Substitutions in a nanobody against hydroxymyristoyl-ACP dehydratase

Target, hydroxymyristoyl-ACP dehydratase from Gammaproteobacteria: MHTHRSPAPMPPIADLLPHNAPMVLVDSIIRWDEQSIHCQSRSHLQRDNPLRDAGMLSVFAGVEYAAQAMAAHARLLLSDTTDARPRKGFIAVASKLAAHVDTLDSIAGSLHIEARMLAHNADSSLYAFTLSTGDQTLLTGQLTAVTISDEGADL

Starting nanobody (VHH): QVQLVESGGGLVQPGGSLRLSCAASGFTSSIALVAWFRQAPGKEREGVSWLLTGSGLTTYVDSVKDRFTISRHNANNTVYLQMNMLKPEDTAIYYCAASRASVVLRGAEQYAYWGQGTQVTVSS

The site on the target spans a loop around P50–D53, a helical stretch around F60–A67 and a strand at F90–A94, with L155 nearby. The nanobody meets it mainly through CDR3, with some help from CDR2. Both chains are numbered sequentially, with no antibody numbering scheme. Every structure and binding effect here is computed, and none is measured.

Mutant 1. S102→R/Y113→W changes CDR3, where S102 hydrogen-bonds to target E64 through both backbone and side chain, and Y113 rests against target D53 and hydrogen-bonds to it. The pair is predicted to weaken binding, so the starting design stays. R102 forms a salt bridge with target E64 and reaches target P22, W113 keeps the tyrosine's contacts, and binder R100 gains a hydrogen bond to the target R52 backbone. The salt bridge may be a poor trade for serine's short hydrogen bonds, though either substitution could be responsible.

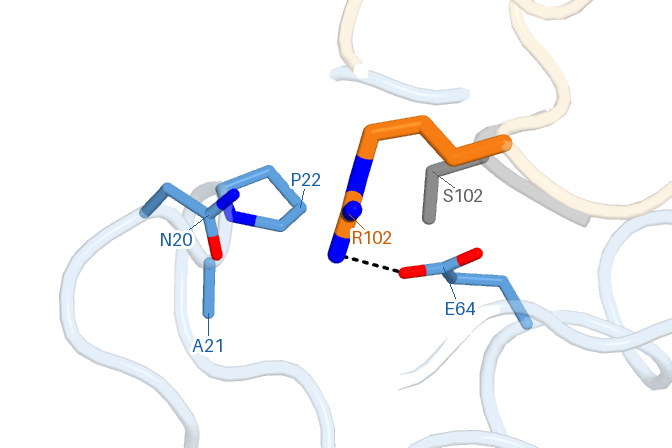
S102→R near target P22 and E64, with the old side chain in gray, the new one in orange and target residues in blue. In every panel, a dashed line is a polar contact in that particular model; a bond that most other predictions lack is treated as absent in the text.

Mutant 2. In L52→I/R100→L, the CDR2 leucine has no lasting target contact, while the CDR3 arginine lies against target L51 and D53 and forms a salt bridge with the latter. The change seems to help predicted binding, and both substitutions carry forward. I52 now meets target I91, and L100 keeps the contact with target L51 but gives up D53. Matching hydrophobic side chains at both places plausibly outweighs the lost salt bridge.

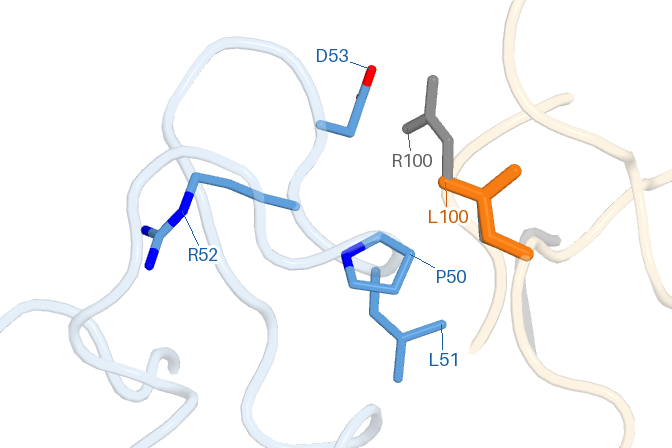
R100→L beside target P50, L51, R52 and D53.

Mutant 3. I52→Q/V103→I replaces the isoleucine against target I91 and the valine nestled among target V63, A92, V93 and A94. Introducing the pair decreases predicted affinity relative to the best design so far. Q52 only grazes target F90–A92. I103 keeps target V63 and A92 but trades V93 and A94 for E64 and A67. A polar amide may suit the hydrophobic strand poorly, and the extra carbon at 103 may draw that residue toward the helix.

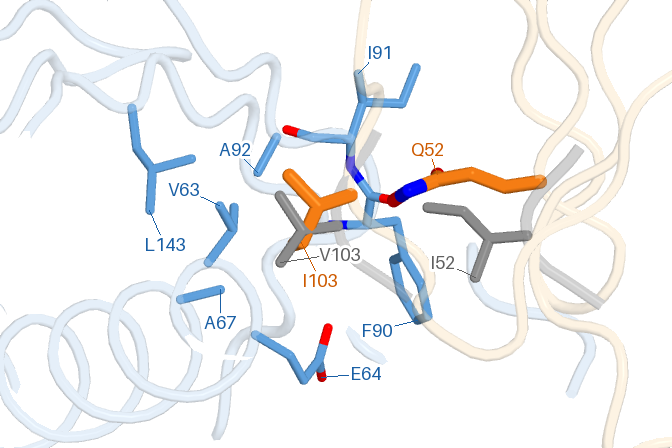
V103→I and I52→Q with target V63, E64, A67 and F90–A92.

Mutant 4. V104→Y alters a residue whose backbone hydrogen-bonds to the backbone of target A92 and A94, as in a β-sheet, while its side chain touches target V93. Checked in silico, it looks like a large downgrade and is dropped. No reliable bound arrangement emerges, so there are no new contacts to read. Probably the ring cannot fit while the two backbones stay close enough to pair.

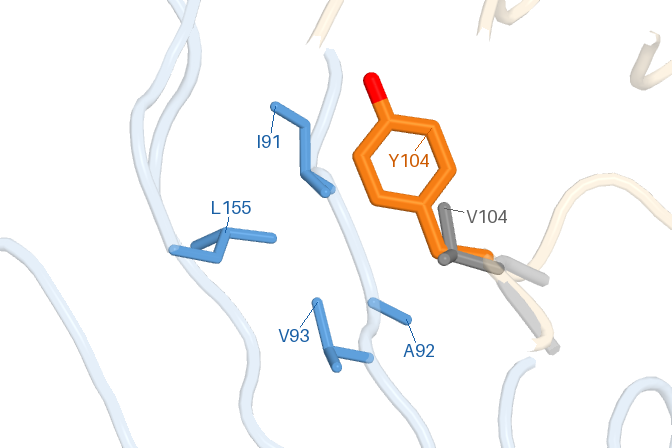
V104→Y with target I91, A92, V93 and L155.

Mutant 5. I52→V/S102→G shortens the side chain touching target I91 and removes the hydroxyl that bonds to target E64. This is predicted to weaken binding, and neither substitution is kept. V52 still reaches target I91, as binder T59 and V104 now do too, while G102 retains only the backbone bond to E64. Losing the hydroxyl and loosening the loop is a plausible cost. That would agree with mutant 1, although neither mutant isolates position 102.

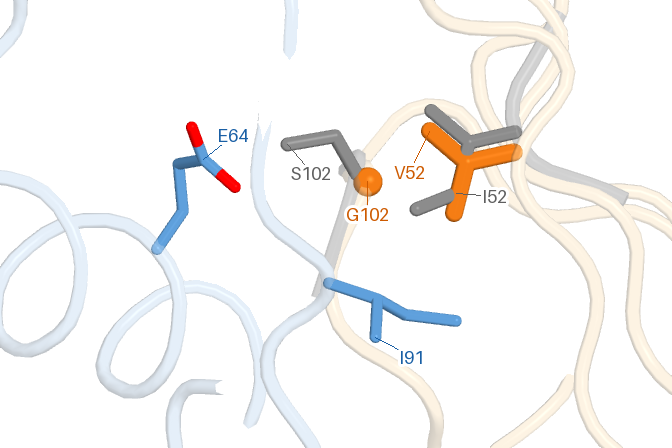
S102→G and I52→V with target E64 and I91.

Mutant 6. I52→F/V104→W puts aromatic rings in place of the isoleucine on target I91 and the valine paired with target A92 and A94. The pair seems to hurt predicted binding severely and is discarded. The modelled complex has no dependable placement of the nanobody. Since tyrosine alone at 104 does the same, tryptophan is the natural suspect, and little can be concluded about F52.

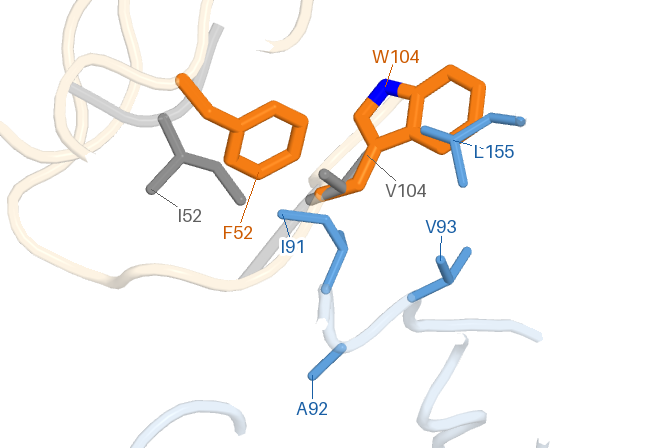
V104→W and I52→F with target I91, A92, V93 and L155.

Mutant 7. L100→D/A101→T changes neighbors in CDR3 that touch target L51 and E64, respectively. Introducing them lowers the computed affinity, so mutant 2 remains the best design so far. D100 still lies against target L51, and T101 contacts target V63 instead of E64. A carboxylate is likely a poor partner for leucine, especially close to the acidic target D53, but the threonine's share is unknown.

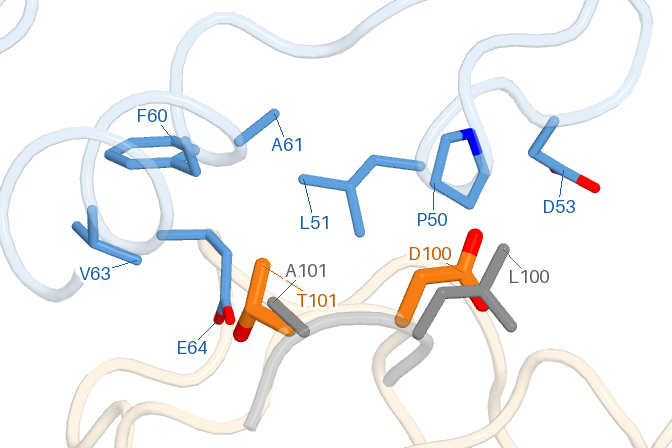
L100→D and A101→T with target L51, D53, V63 and E64.

Mutant 8. S30→R/E109→D changes a CDR1 serine with no persistent target contact and a CDR3 glutamate that only brushes target F60. In silico, the pair looks like an upgrade, and both substitutions carry forward. R30 hydrogen-bonds to the backbone of target P50 and R52, while D109 stays as marginal as the glutamate. The contacts point to arginine, which is long enough to reach the loop's carbonyls, though it is not tested alone.

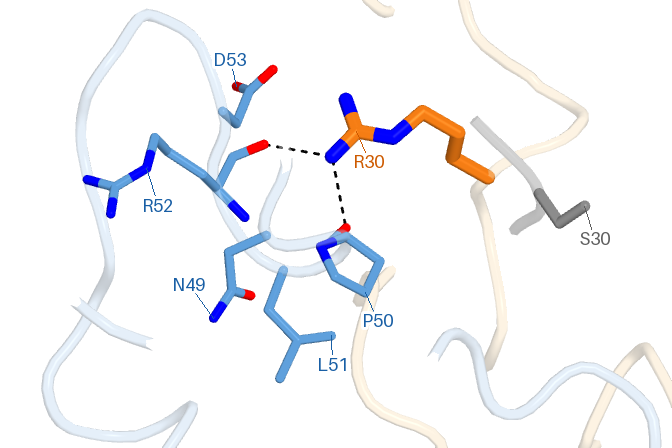
S30→R beside the target loop from N49 to D53.

Mutant 9. T53→L replaces a CDR2 threonine that makes no sustained contact with the target. It leaves predicted binding about unchanged and is not kept. Leucine finds no steady partner either, so the added hydrophobic surface presumably has nothing to bury itself against.

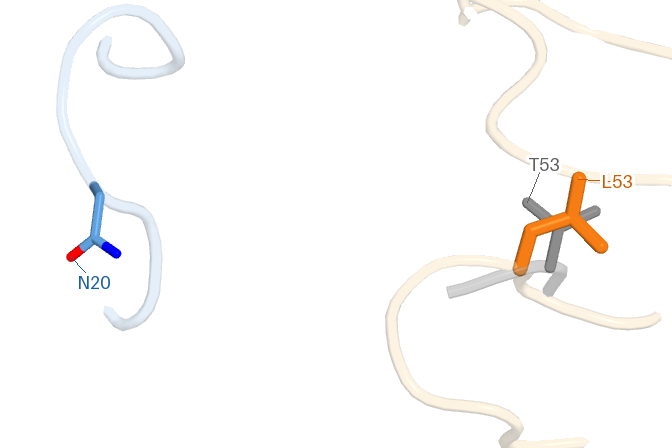
T53→L with target N20.

Mutant 10. L100→T/Q110→E replaces the leucine on target L51 and the glutamine on target F60. The pair seems to hurt binding in the prediction and is dropped. T100 still touches target L51 and adds a hydrogen bond to its backbone, while E110 contacts target F60 and L97. The added contacts do not explain the decline. As with D100, a smaller, more polar residue may cover L51 less well than leucine does.

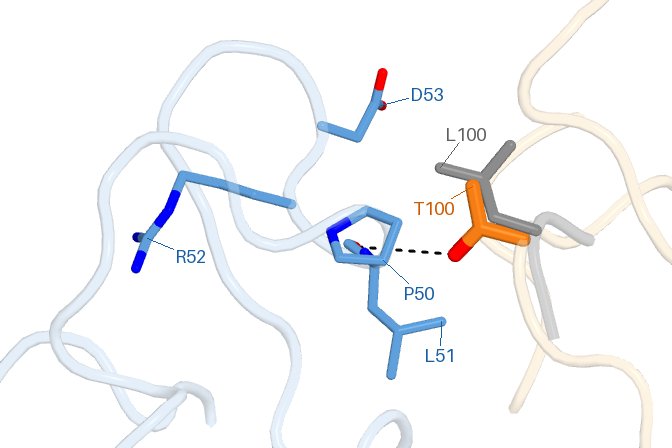
L100→T beside target P50, L51, R52 and D53.

Mutant 11. A101→V enlarges the CDR3 alanine that touches target E64. Introducing it increases predicted affinity, making this the best design so far. V101 rests against target V63, and binder Q110 regains its contact with target L97. This lone substitution earns the credit, probably by extending the hydrophobic contact with the helix. The similarly shaped T101 also reaches V63, but it carries a hydroxyl and comes paired with D100.

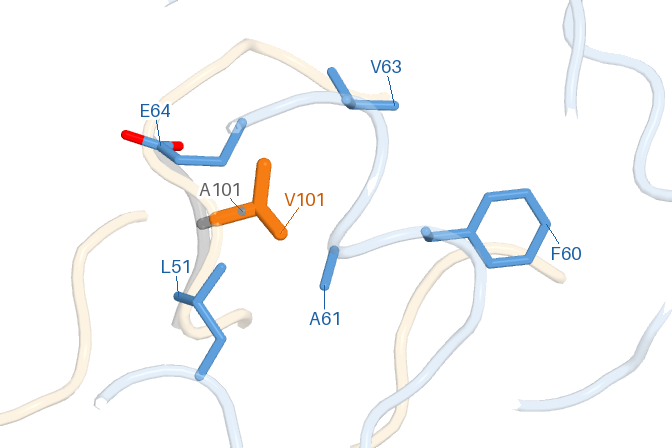
A101→V with target L51, F60, A61, V63 and E64.

Mutant 12. V104→P/D109→M changes the valine that now touches target I91 and V93 while pairing with A92 and A94, along with the aspartate skimming target F60. The computed result is a large downgrade, and the pair is discarded. The nanobody shifts, and neither new residue holds a target contact. Binder L57 leaves target F90, V101 leaves target V63, and R30 loses a salt bridge it had been making with target D53. Proline lacks a backbone NH, so broken strand pairing is the likely trigger.

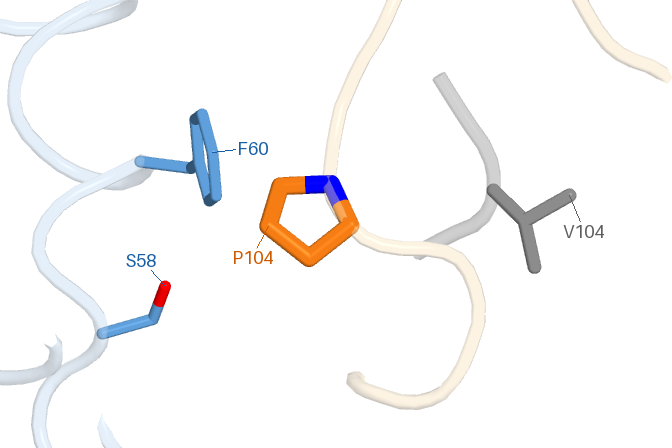
V104→P with target S58 and F60, with the old binder laid onto the new pose.

Mutant 13. R30→N/R106→K replaces the arginine bonded to target P50, R52 and D53, and the one lying against target V93. Predicted binding is about unchanged, and mutant 11 stays. N30 only grazes target P50, while K106 keeps the V93 contact. The contacts do not explain why losing the R30 bonds costs so little. Exposed polar bonds may be worth little against competing water, or lysine may compensate, so the credit given to R30 in mutant 8 is uncertain.

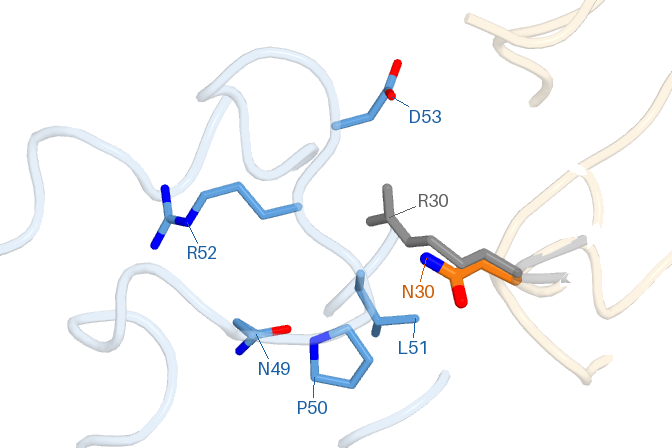
R30→N beside the target loop from N49 to D53.

Mutant 14. V104→I adds a carbon to the valine that touches target I91 and V93 and pairs with A92 and A94. It seems not to matter for predicted binding, so valine stays. I104 preserves all of these contacts, although binder T59 loses touch with target I91. A modest β-branched side chain, which favors an extended backbone, appears to be what this position needs.

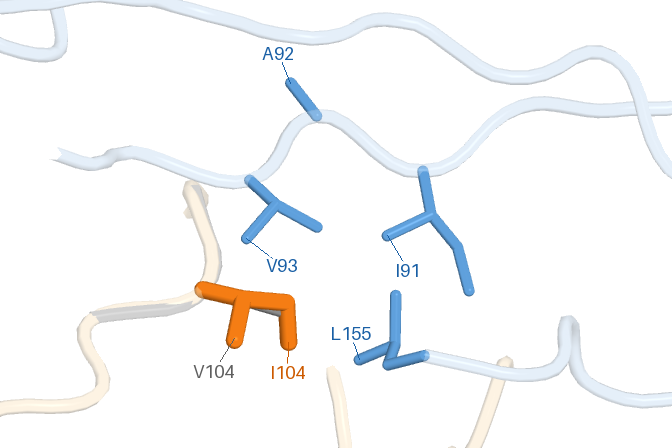
V104→I with target I91, A92, V93 and L155.

Mutant 15. L100→V/V103→W shortens the leucine on target L51 and enlarges the valine between target V63 and A92–A94. Introducing the pair sharply decreases predicted affinity, and it is dropped. No trustworthy complex is obtained. Tryptophan probably overfills the space between helix and strand, where even isoleucine sits differently, though V100 may contribute.

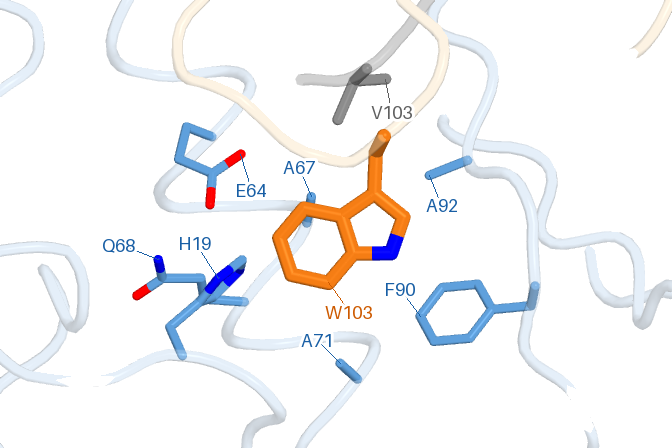
V103→W with target E64, A67, Q68, A71, F90 and A92.

Mutant 16. V104→P, on its own, replaces the valine that lies against target I91 and V93 and bonds to the backbone of A92 and A94. In silico it looks like a large downgrade and is not kept. P104 retains target V93 and the bond to A94 but loses I91 and the bond to A92, and binder T59 also loses target I91. Proline is thus sufficient for a large predicted loss without M109, most likely because it cannot donate a backbone hydrogen bond.

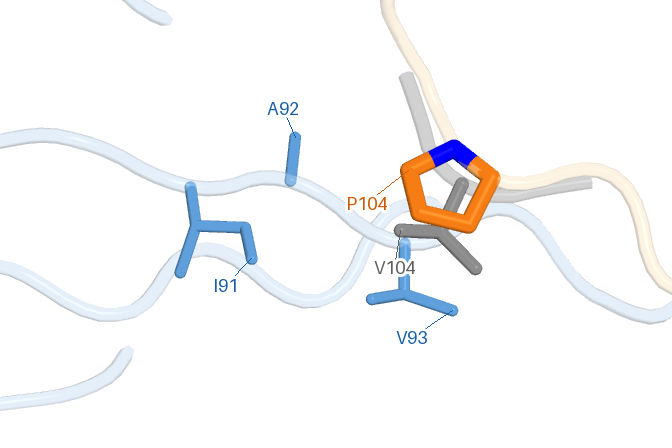
V104→P with target I91, A92 and V93.

Mutant 17. R106→E/Q110→E makes acids of the arginine on target V93 and the glutamine on target F60 and L97. Predicted binding stays about the same, and the best design so far stands. Both glutamates keep the earlier contacts, suggesting that these positions work through their carbon chains, with charge mattering little. It also hints that T100 is the costlier substitution in mutant 10.

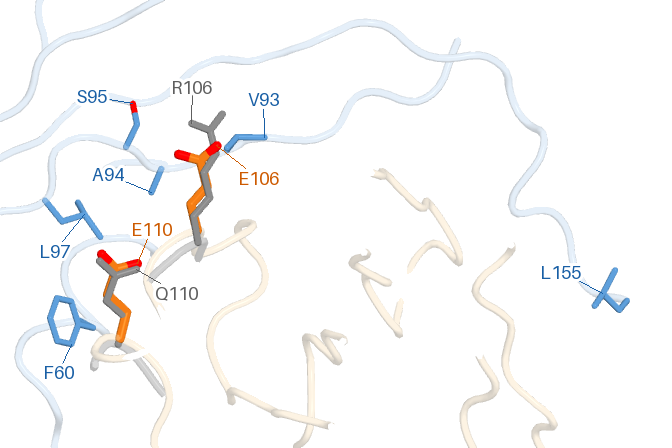
R106→E and Q110→E with target F60, V93 and L97.

Mutant 18. L57→M/T59→L changes CDR2, where L57 touches target G89, F90 and I148, and T59 touches target I91 and L155 and hydrogen-bonds to the A153 backbone. The pair seems to make little difference to predicted binding and is not kept. M57 holds the leucine's contacts and adds target I91. L59 lies against target D154 and L155, giving up I91 and the hydrogen bond. The gains and losses may cancel, or this edge of the interface may simply be tolerant.

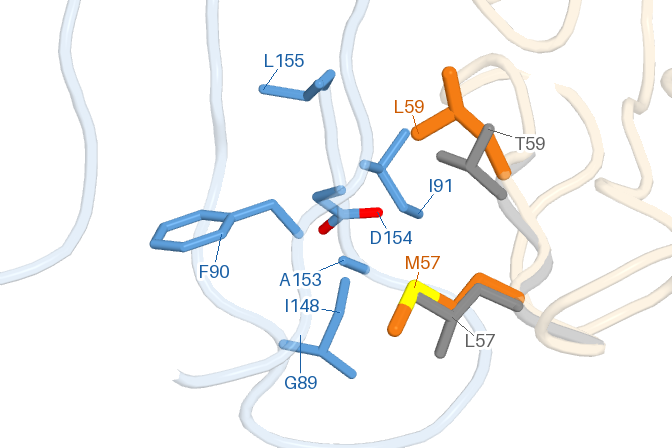
L57→M and T59→L with target G89–I91, I148 and A153–L155.

The best design overall is mutant 11, which carries S30→R/L52→I/R100→L/A101→V/E109→D. It is predicted to bind far better than the starting nanobody, and its modelled interface is confident.

Final nanobody: QVQLVESGGGLVQPGGSLRLSCAASGFTSRIALVAWFRQAPGKEREGVSWLITGSGLTTYVDSVKDRFTISRHNANNTVYLQMNMLKPEDTAIYYCAASLVSVVLRGADQYAYWGQGTQVTVSS

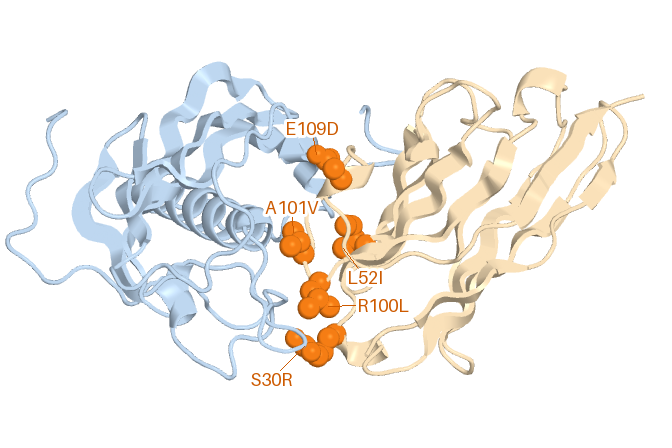
The whole final complex, with the target in pale blue, the binder in pale orange and the side chains that differ from the start as orange spheres.

The predictions favor a CDR3 that pairs its backbone with target A92 and A94 and sets compact hydrophobic side chains against the strand and helix. Binder position 104 needs valine or isoleucine, and aromatic rings and proline are to be avoided there. Valine is favored at 101, where it is tested alone, and at 103, both against target V63. Evidence from paired substitutions supports serine at 102 for target E64, leucine rather than a small polar or acidic residue at 100 for target L51, and isoleucine at 52 for target I91. It also argues against added bulk at 103.

Around this core, the predictions are more permissive. Binder R30 bonds to the target loop at P50–D53, but its value is uncertain, and binder positions 53, 57, 59, 106 and 110 accept the replacements in mutants 9, 13, 17 and 18 with little computed change. On this target, an added salt bridge or hydrogen bond does not reliably improve predicted binding, and the favored designs combine intact backbone pairing with a close hydrophobic fit.